The starting design is an 83-residue minibinder directed at a CBM2 domain-containing protein from Micromonospora. Its first strand lies alongside a target strand, joined by backbone hydrogen bonds, and its helix adds contacts nearby.

Target: MSATDTGEVAVSYKVLNEDGSSFRARLVVSNGSGESTDWRVELRFTGDVTGISASSGPGVSVTIKDRGWYLLSGTRPLDAGSQQTVQLRFSRTGGGEYPTLCTINGSACAVG

Starting design: SSSAASSYRIFPLIIFDENNGRVRIFITAIAADGGVYFAFYKEMPLPASADEAYRRRIIERVQRFAEELEREVEELLRRRRRQ

Folding the sequences together gives this model.
């Protein structure tokens, strides 16, 4: 069960589709707390994930720490009881479309 | 901006690329049918001294700019429908 059932900020990560050179993923960030809050997701991959692009919904900020190492946040706080859906496209030269690390505000994501 | 019933959405995306020392800013207006009304792109250096306060300032400026663009596009579309 996710932290959203307990009034916390939670994230689910799901791969939508993939081919040999790219894949798409969906992040759903849910704020189950009683107040507006910031969210920060850390994604790390072991494959040669070379690029990140495209989002849908409210604005997203991405920090590229290194190849395959991304920090994501909203450009605005997420309202109490609301969620934000972010669709991402990743370029790759190797395998692996699931992160080896996914955290939301320091806690583990639900990776499906 | 207005609810999900809008015929388009403006999506700011900000990339702080520490690897290449660049900030890349994308603002895209995408119609519900997937067509692109317009796109804005800007690239600038990411200072080695950039801290969280710097990043926050950039994010706030971009968000405000995107909101202004959204209002202008909504007004333009409203005027066309009335004329």
């Amino acid at each position: 069960m996710s932290a959203t059932d307990t009034g916390e900020v939670a994230v689910s990560y799901k791969v939508l589709n993939e081919d040999g050179s790219s894949f798409r993923a969906r992040l759903v960030v849910s704020n189950g707390s009683g107040e507006s809050t910031d969210w920060r997701v850390e994604l790390r991959f072991t494959g040669d994930v070379t690029g990140i692009s495209a989002s849908s919904g409210p604005g997203v900020s991405v920090t590229i720490k290194d190849r395959g190492w991304y920090l994501l946040s909203g450009t605005r706080p997420l309202d109490a009881g609301s969620q934000q859906t972010v669709q991402l496209r990743f370029s790759r030269t190797g395998g692996g479309e699931y992160p080896t690390l996914c955290t939301i505000n320091g806690s583990a994501c639900a990776v499906g | 901006s207005s609810s999900a019933a809008s015929s388009y959405r403006i999506f700011p995306l900000i990339i702080f690329d520490e690897n290449n020392g660049r900030v890349r800013i994308f603002i895209t207006a995408i119609a519900a049918d997937g067509g692109v009304y317009f796109a804005f792109y800007k690239e600038m250096p990411l200072p080695a001294s950039a801290d969280e306060a710097y990043r926050r300032r950039i994010i706030e400026r971009v968000q405000r700019f995107a909101e202004e663009l959204e209002r202008e596009v909504e007004e333009l579309l409203r005027r066309r429908r009335r004329q």

Binder Pro12, Ile14, Phe16 and Glu18 supply the backbone bonds, to target Val60, Val62 and Ile64. The helix reaches target Ser61, Thr75 and Arg76. All structures here are computed, and the effect of each sequence change is inferred from a prediction, with nothing measured. Mutations are always in the binder, and each variant is compared with the baseline, the best design so far.

With E18Q and E67M, the ranking stays about the same. In the loop after the first strand, Gln18 keeps its backbone bond and its packing on target Thr63 and Lys65, but cannot form glutamate's salt bridge to Lys65. On the helix, Met67 gives up a salt bridge to target Arg76 and only grazes it. Neither charge pair appears essential.

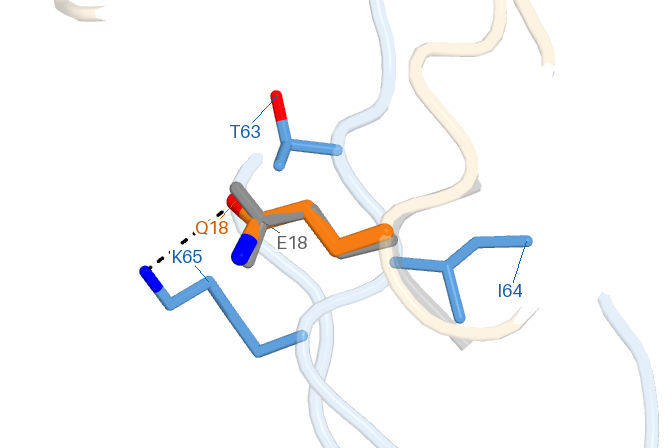
E18Q beside target Thr63, Ile64 and Lys65, with the old side chain gray, the new one orange and the target blue. Each close-up shows one of several predicted models, with close polar atoms joined by dashes; the discussion ignores those that don't recur across predictions.

The variant carrying I14R, I15L and N19Y ranks far worse. Binder Ile14 was backbone-bonded to target Val60 and Val62, Ile15 lay against target Ile64, and Asn19 met target Asp66. Now no reliable placement emerges. Isoleucine's β-branched shape favors strands, so replacing two in a row may undermine the pairing, though the bulky tyrosine could also contribute.

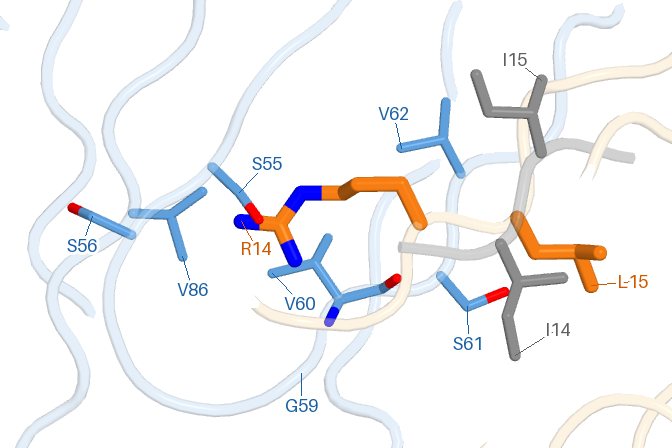
I14R and I15L laid onto the baseline pose, near target Val60, Ser61 and Val62.

D17K, E18L and I59H together also rank far worse. They reverse a charge beside target Ile64, remove the acid facing target Lys65, and put a polar ring where the helix rested on target Ser61 and Thr75. The binder's position becomes uncertain, so there are no new contacts to tell us which change matters.

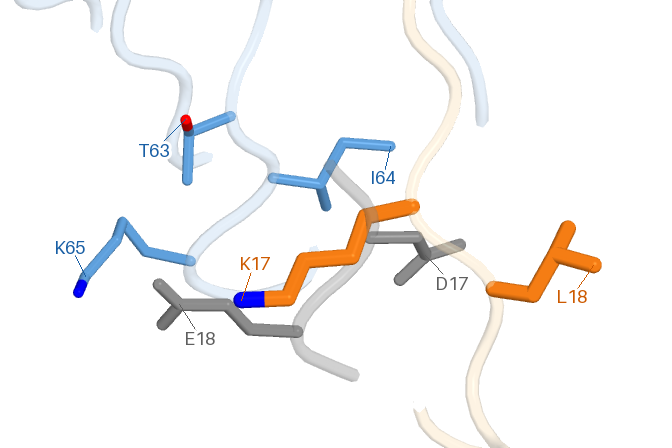
E18L and D17K laid onto the baseline pose, near target Thr63, Ile64 and Lys65.

Combining I14V with Q63E leaves the ranking essentially unchanged. Valine is also β-branched, and binder Val14 preserves both backbone bonds. On the helix, Glu63 keeps glutamine's hydrogen bond to target Thr75 and adds a salt bridge to target Arg76, with no evident reward.

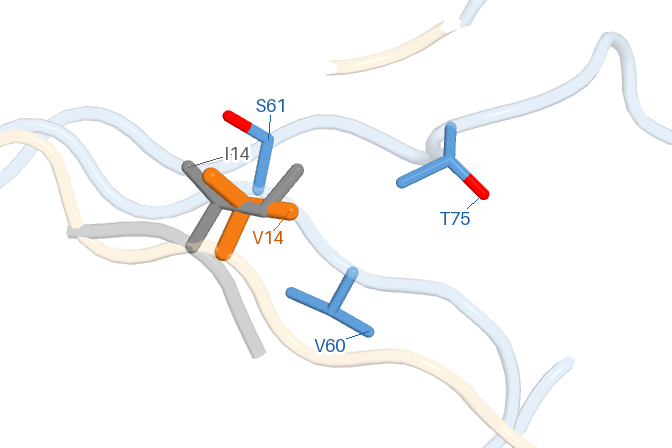
I14V with target Val60, Ser61 and Thr75.

The pair L13F and Q63V ranks better and becomes the baseline. Binder Leu13 covered target Ala54 and Val60, and the larger phenylalanine also reaches Ser53 and Val62. Binder Val63 loses the hydrogen bond to target Thr75 and makes only glancing contact there and at Arg76. Fuller coverage of a largely nonpolar patch is the likelier explanation, although neither mutation is tested alone.

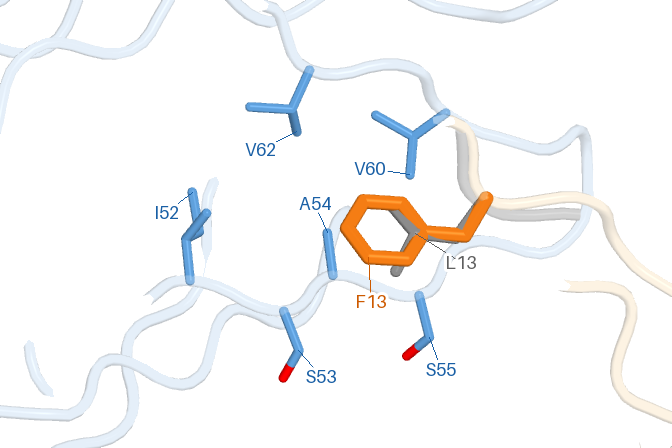
L13F with target Ser53, Ala54, Val60 and Val62.

I14V and E67D produce no real change in rank. Binder Val14 keeps its backbone bonds but loses the contact that Ile14 makes with target Ser61 in this baseline. Asp67 restores the salt bridge to target Arg76, which Glu67 now scarcely reaches, and binder Val63 settles against target Thr75. These small shifts may offset one another.

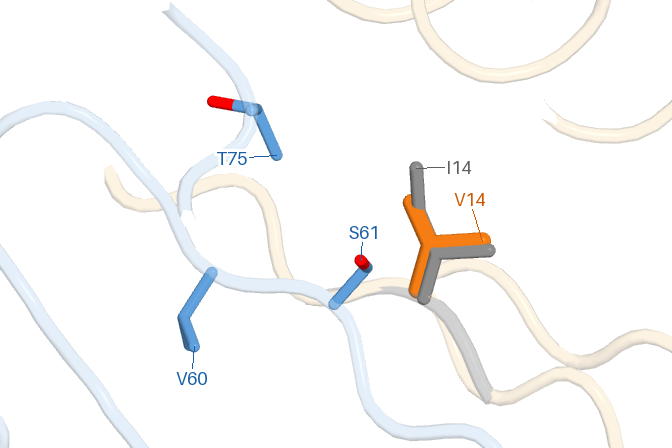
I14V beside target Val60, Ser61 and Thr75.

With I15F and E67K, the design ranks far worse. Binder Phe15 leaves target Ile64 for Ser53 and Val62, the very contacts that binder Phe13 loses as it shifts toward target Ser56. The two rings, on the same face of the strand, seem to compete for one patch. Binder Lys67 makes no lasting contact, and its charge is a poor match for target Arg76.

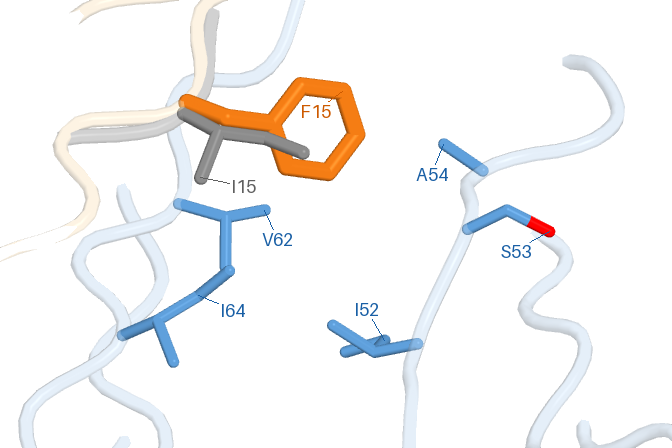
I15F with target Ser53, Val62 and Ile64.

F13D plus V63T ranks far worse as well. Binder Asp13 hydrogen-bonds to the backbone of target Ser56 and Val60 and touches Ser55, but abandons Ser53, Ala54 and Val62. On the helix, threonine stays as peripheral as valine was. This suggests that new hydrogen bonds do not repay the cost of replacing a nonpolar ring with a charge.

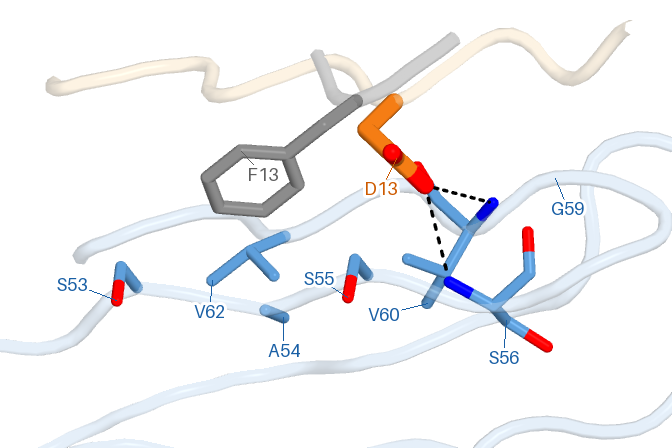
F13D among target Ala54, Ser55, Ser56, Val60 and Val62.

The combination of P12K, F16M and E18K ranks worse. All three positions retain their backbone bonds, and binder Lys12 still touches target Gly59. However, Met16 loses target Thr63, and Lys18 loses both packing and the salt bridge at target Lys65. Since glutamine was tolerated at 18, an opposing charge may matter more than a missing bridge. A few contacts gained elsewhere do not make up the difference.

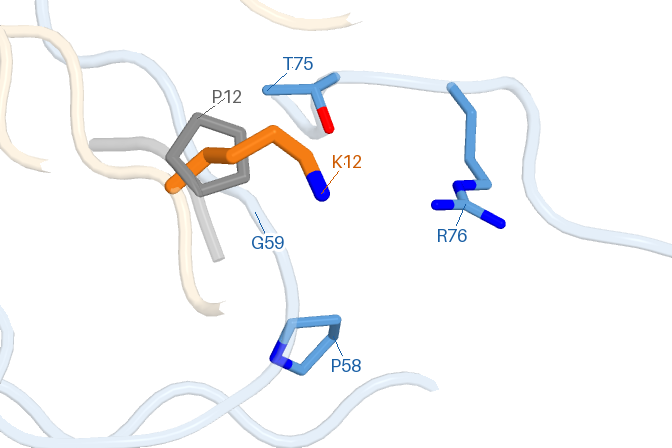
P12K near target Pro58, Gly59 and Thr75.

F11L, I14M and I59E make a variant that ranks far worse. At the start of the strand, binder Leu11 meets target Pro58 instead of Gly57. Met14 keeps its backbone bonds and extends to target Thr75, while the helix's Glu59 loses Thr75 and hydrogen-bonds to target Ser61. Binder Arg9, Arg55 and Arg56 also come near target Arg76, Lys65 and Arg40, respectively. Both altered packing and repulsion could be responsible.

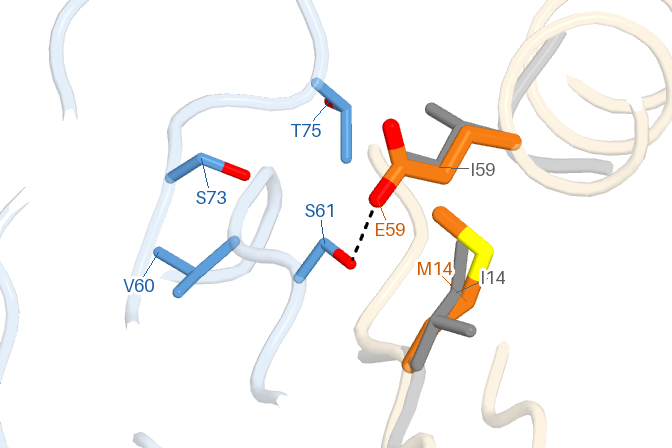
I14M and I59E with target Val60, Ser61 and Thr75.

I15V with F16L ranks worse. Binder Val15 still contacts target Ile64, and Leu16 keeps both its backbone bonds and target Thr63. The contacts do not explain this result, though both strand side chains are smaller and may fill the interface less well.

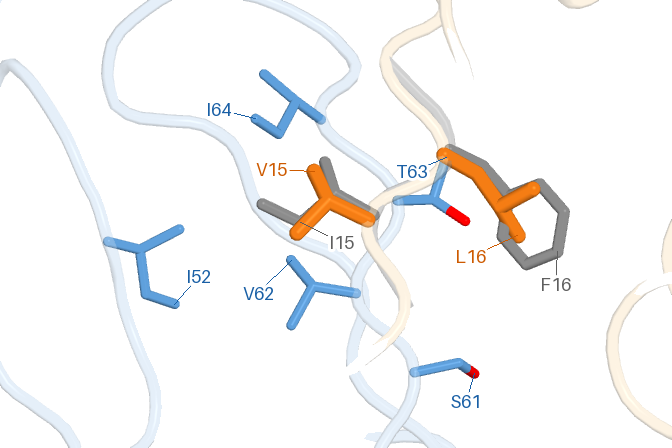
F16L and I15V with target Val62, Thr63 and Ile64.

When F11L, D17K and E67F are combined, the design ranks far worse. The mutations remove the ring beside target Gly57, reverse the charge beside target Ile64, and replace the acid near target Arg76. No dependable pose results. F11L and D17K have each appeared in another poor variant, but always in company.

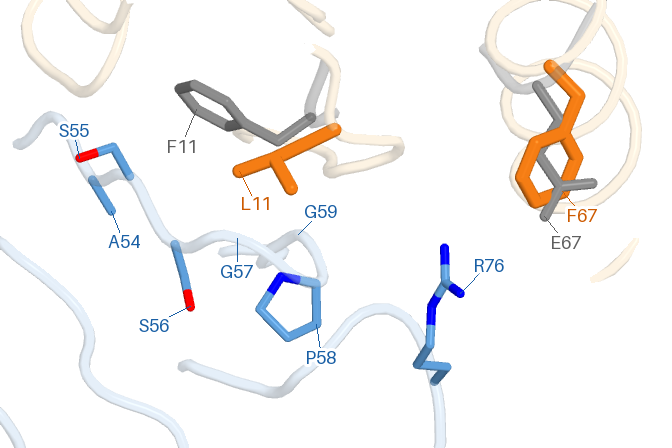
F11L and E67F laid onto the baseline pose, near target Gly57, Pro58 and Arg76.

P12L together with D17E ranks far worse. Binder Leu12 keeps its backbone bond but loses target Gly59, and Glu17 hardly reaches target Ile64. The helix's Ile59 slips off target Thr75, while binder Arg55 and Arg56 again approach positive target residues. Charge is conserved at 17, so side-chain length there, or the loss of proline's rigidity at 12, may be the problem.

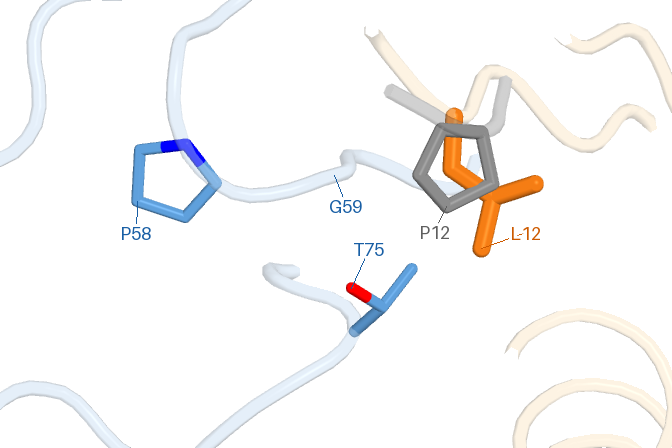
P12L with target Pro58, Gly59 and Thr75.

A variant with D17I, E18L and R56K ranks far worse too. Two binder acids, which lay against target Ile64 and Lys65, become hydrophobic, and the complex can no longer be placed with confidence. The helix mutation is conservative, at a position with no persistent target contact, so suspicion falls on the end of the strand. Aspartate often stabilizes turns and may do so here.

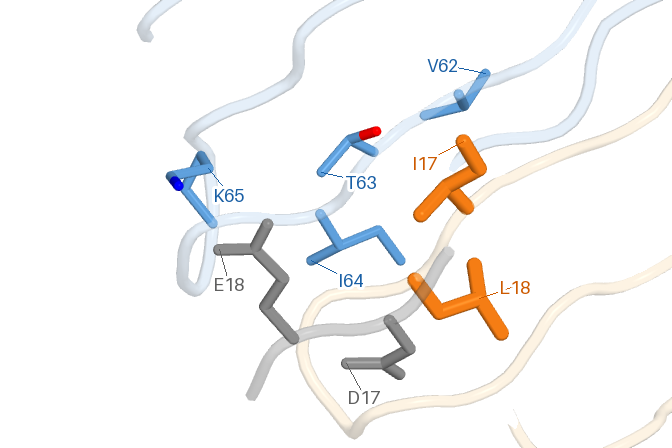
E18L and D17I laid onto the baseline pose, near target Thr63, Ile64 and Lys65.

I30E, V36L and E67D rank better, and all three enter the baseline. Binder Asp67 forms a salt bridge with target Arg76. Positions 30 and 36, on the binder's second and third strands, have no stable target contact before or after. Because E67D brought no gain when paired with I14V, the bridge may not be the whole story, and the other mutations could act through the binder's own fold.

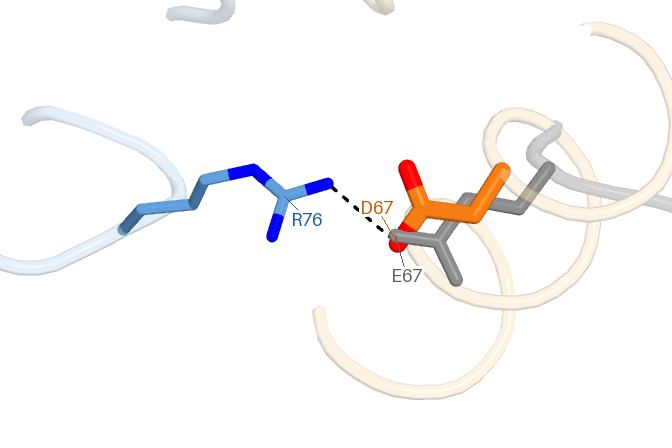
E67D with target Arg76.

Adding I14V, T28Y and M44G ranks better, and this set is carried forward. On the second strand, binder Tyr28 reaches target Ala54, which threonine did not, and binder Glu30 now hydrogen-bonds to the backbone of target Gly57. Val14 preserves isoleucine's contacts, Gly44 on the third strand makes none, and binder Phe16 loses target Thr63. As I14V appeared in two neutral variants, the second strand's new reach is a plausible, unproven cause.

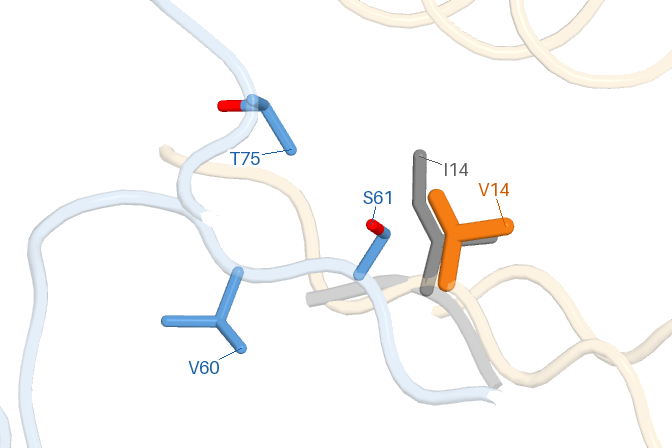
I14V next to target Val60, Ser61 and Thr75.

N19R and R79E rank about level with the baseline. In the binder's loop, Arg19 adds a salt bridge to target Asp66, which asparagine only rested against. Glu79 on the helix, like the arginine before it, makes no sustained contact. A charge pair at the edge of the site may gain little over being solvated.

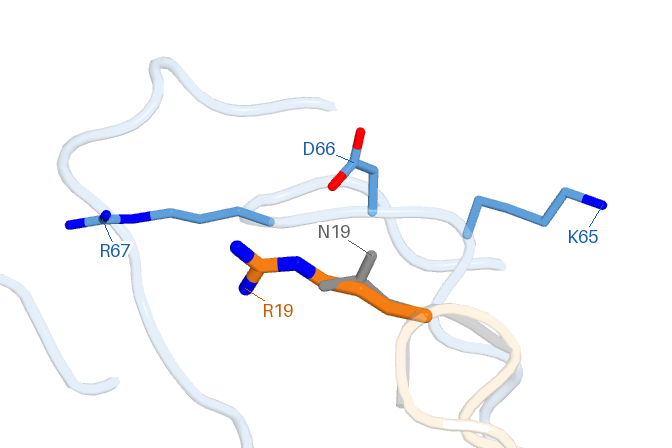
N19R with target Lys65, Asp66 and Arg67.

S2D, N19R and V62G likewise leave the ranking about where it was. Binder Arg19 again pairs with target Asp66, but also touches the like-charged target Arg67, which may cancel any benefit. Binder positions 2, near the N-terminus, and 62, in the helix, make no regular target contact, and binder Pro12 loses target Gly59.

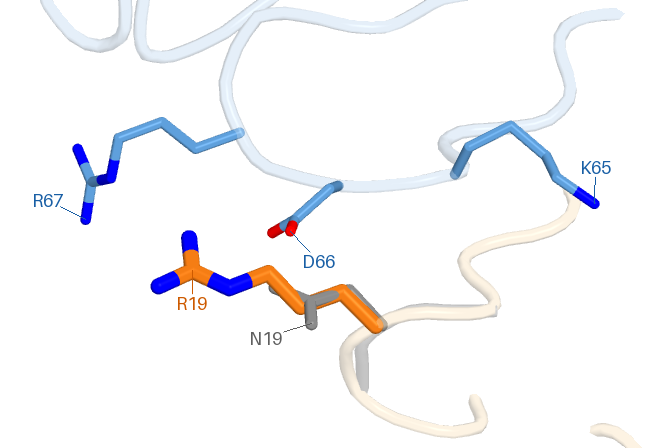
N19R beside target Lys65, Asp66 and Arg67.

The best design overall carries L13F, I14V, T28Y, I30E, V36L, M44G, Q63V and E67D. It ranks far better than the start, and its interface is predicted with confidence. In this model, binder Phe13 also reaches target Leu88, and Leu36 rests on target Ser55.

Final design: SSSAASSYRIFPFVIFDENNGRVRIFIYAEAADGGLYFAFYKEGPLPASADEAYRRRIIERVVRFADELEREVEELLRRRRRQ

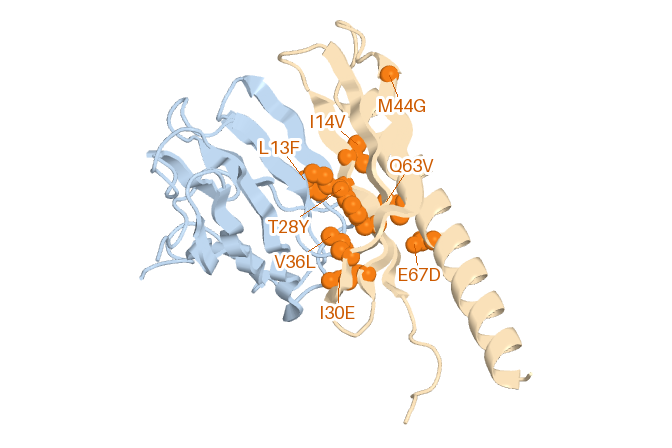
The final complex, with the target pale blue, the binder pale orange and side chains that differ from the start as orange spheres.

For this target, the predictions favor a binder strand paired with the backbone of target Val60, Val62 and Ile64. They favor a large nonpolar ring at binder position 13, over target Ala54, Val60 and Val62, followed by isoleucine or valine at 14 and isoleucine at 15. Binder Phe11, Pro12, Phe16, Asp17 and Ile59 look worth keeping, although each was only ever replaced alongside other mutations. Position 18 accepts glutamate or glutamine. Around this core, the best model uses a tyrosine at 28 against target Ala54, a glutamate at 30 bonded to the backbone of target Gly57, and a valine at 63 and aspartate at 67 facing target Thr75 and Arg76.

The predictions disfavor a charge at binder position 13, a competing ring at 15, hydrophobic replacements across 17 and 18, and positive side chains near target Lys65 or Arg76. Extra salt bridges at the rim show little predicted benefit. Preserving the strand pairing and covering the nonpolar surface beside it appear to matter more.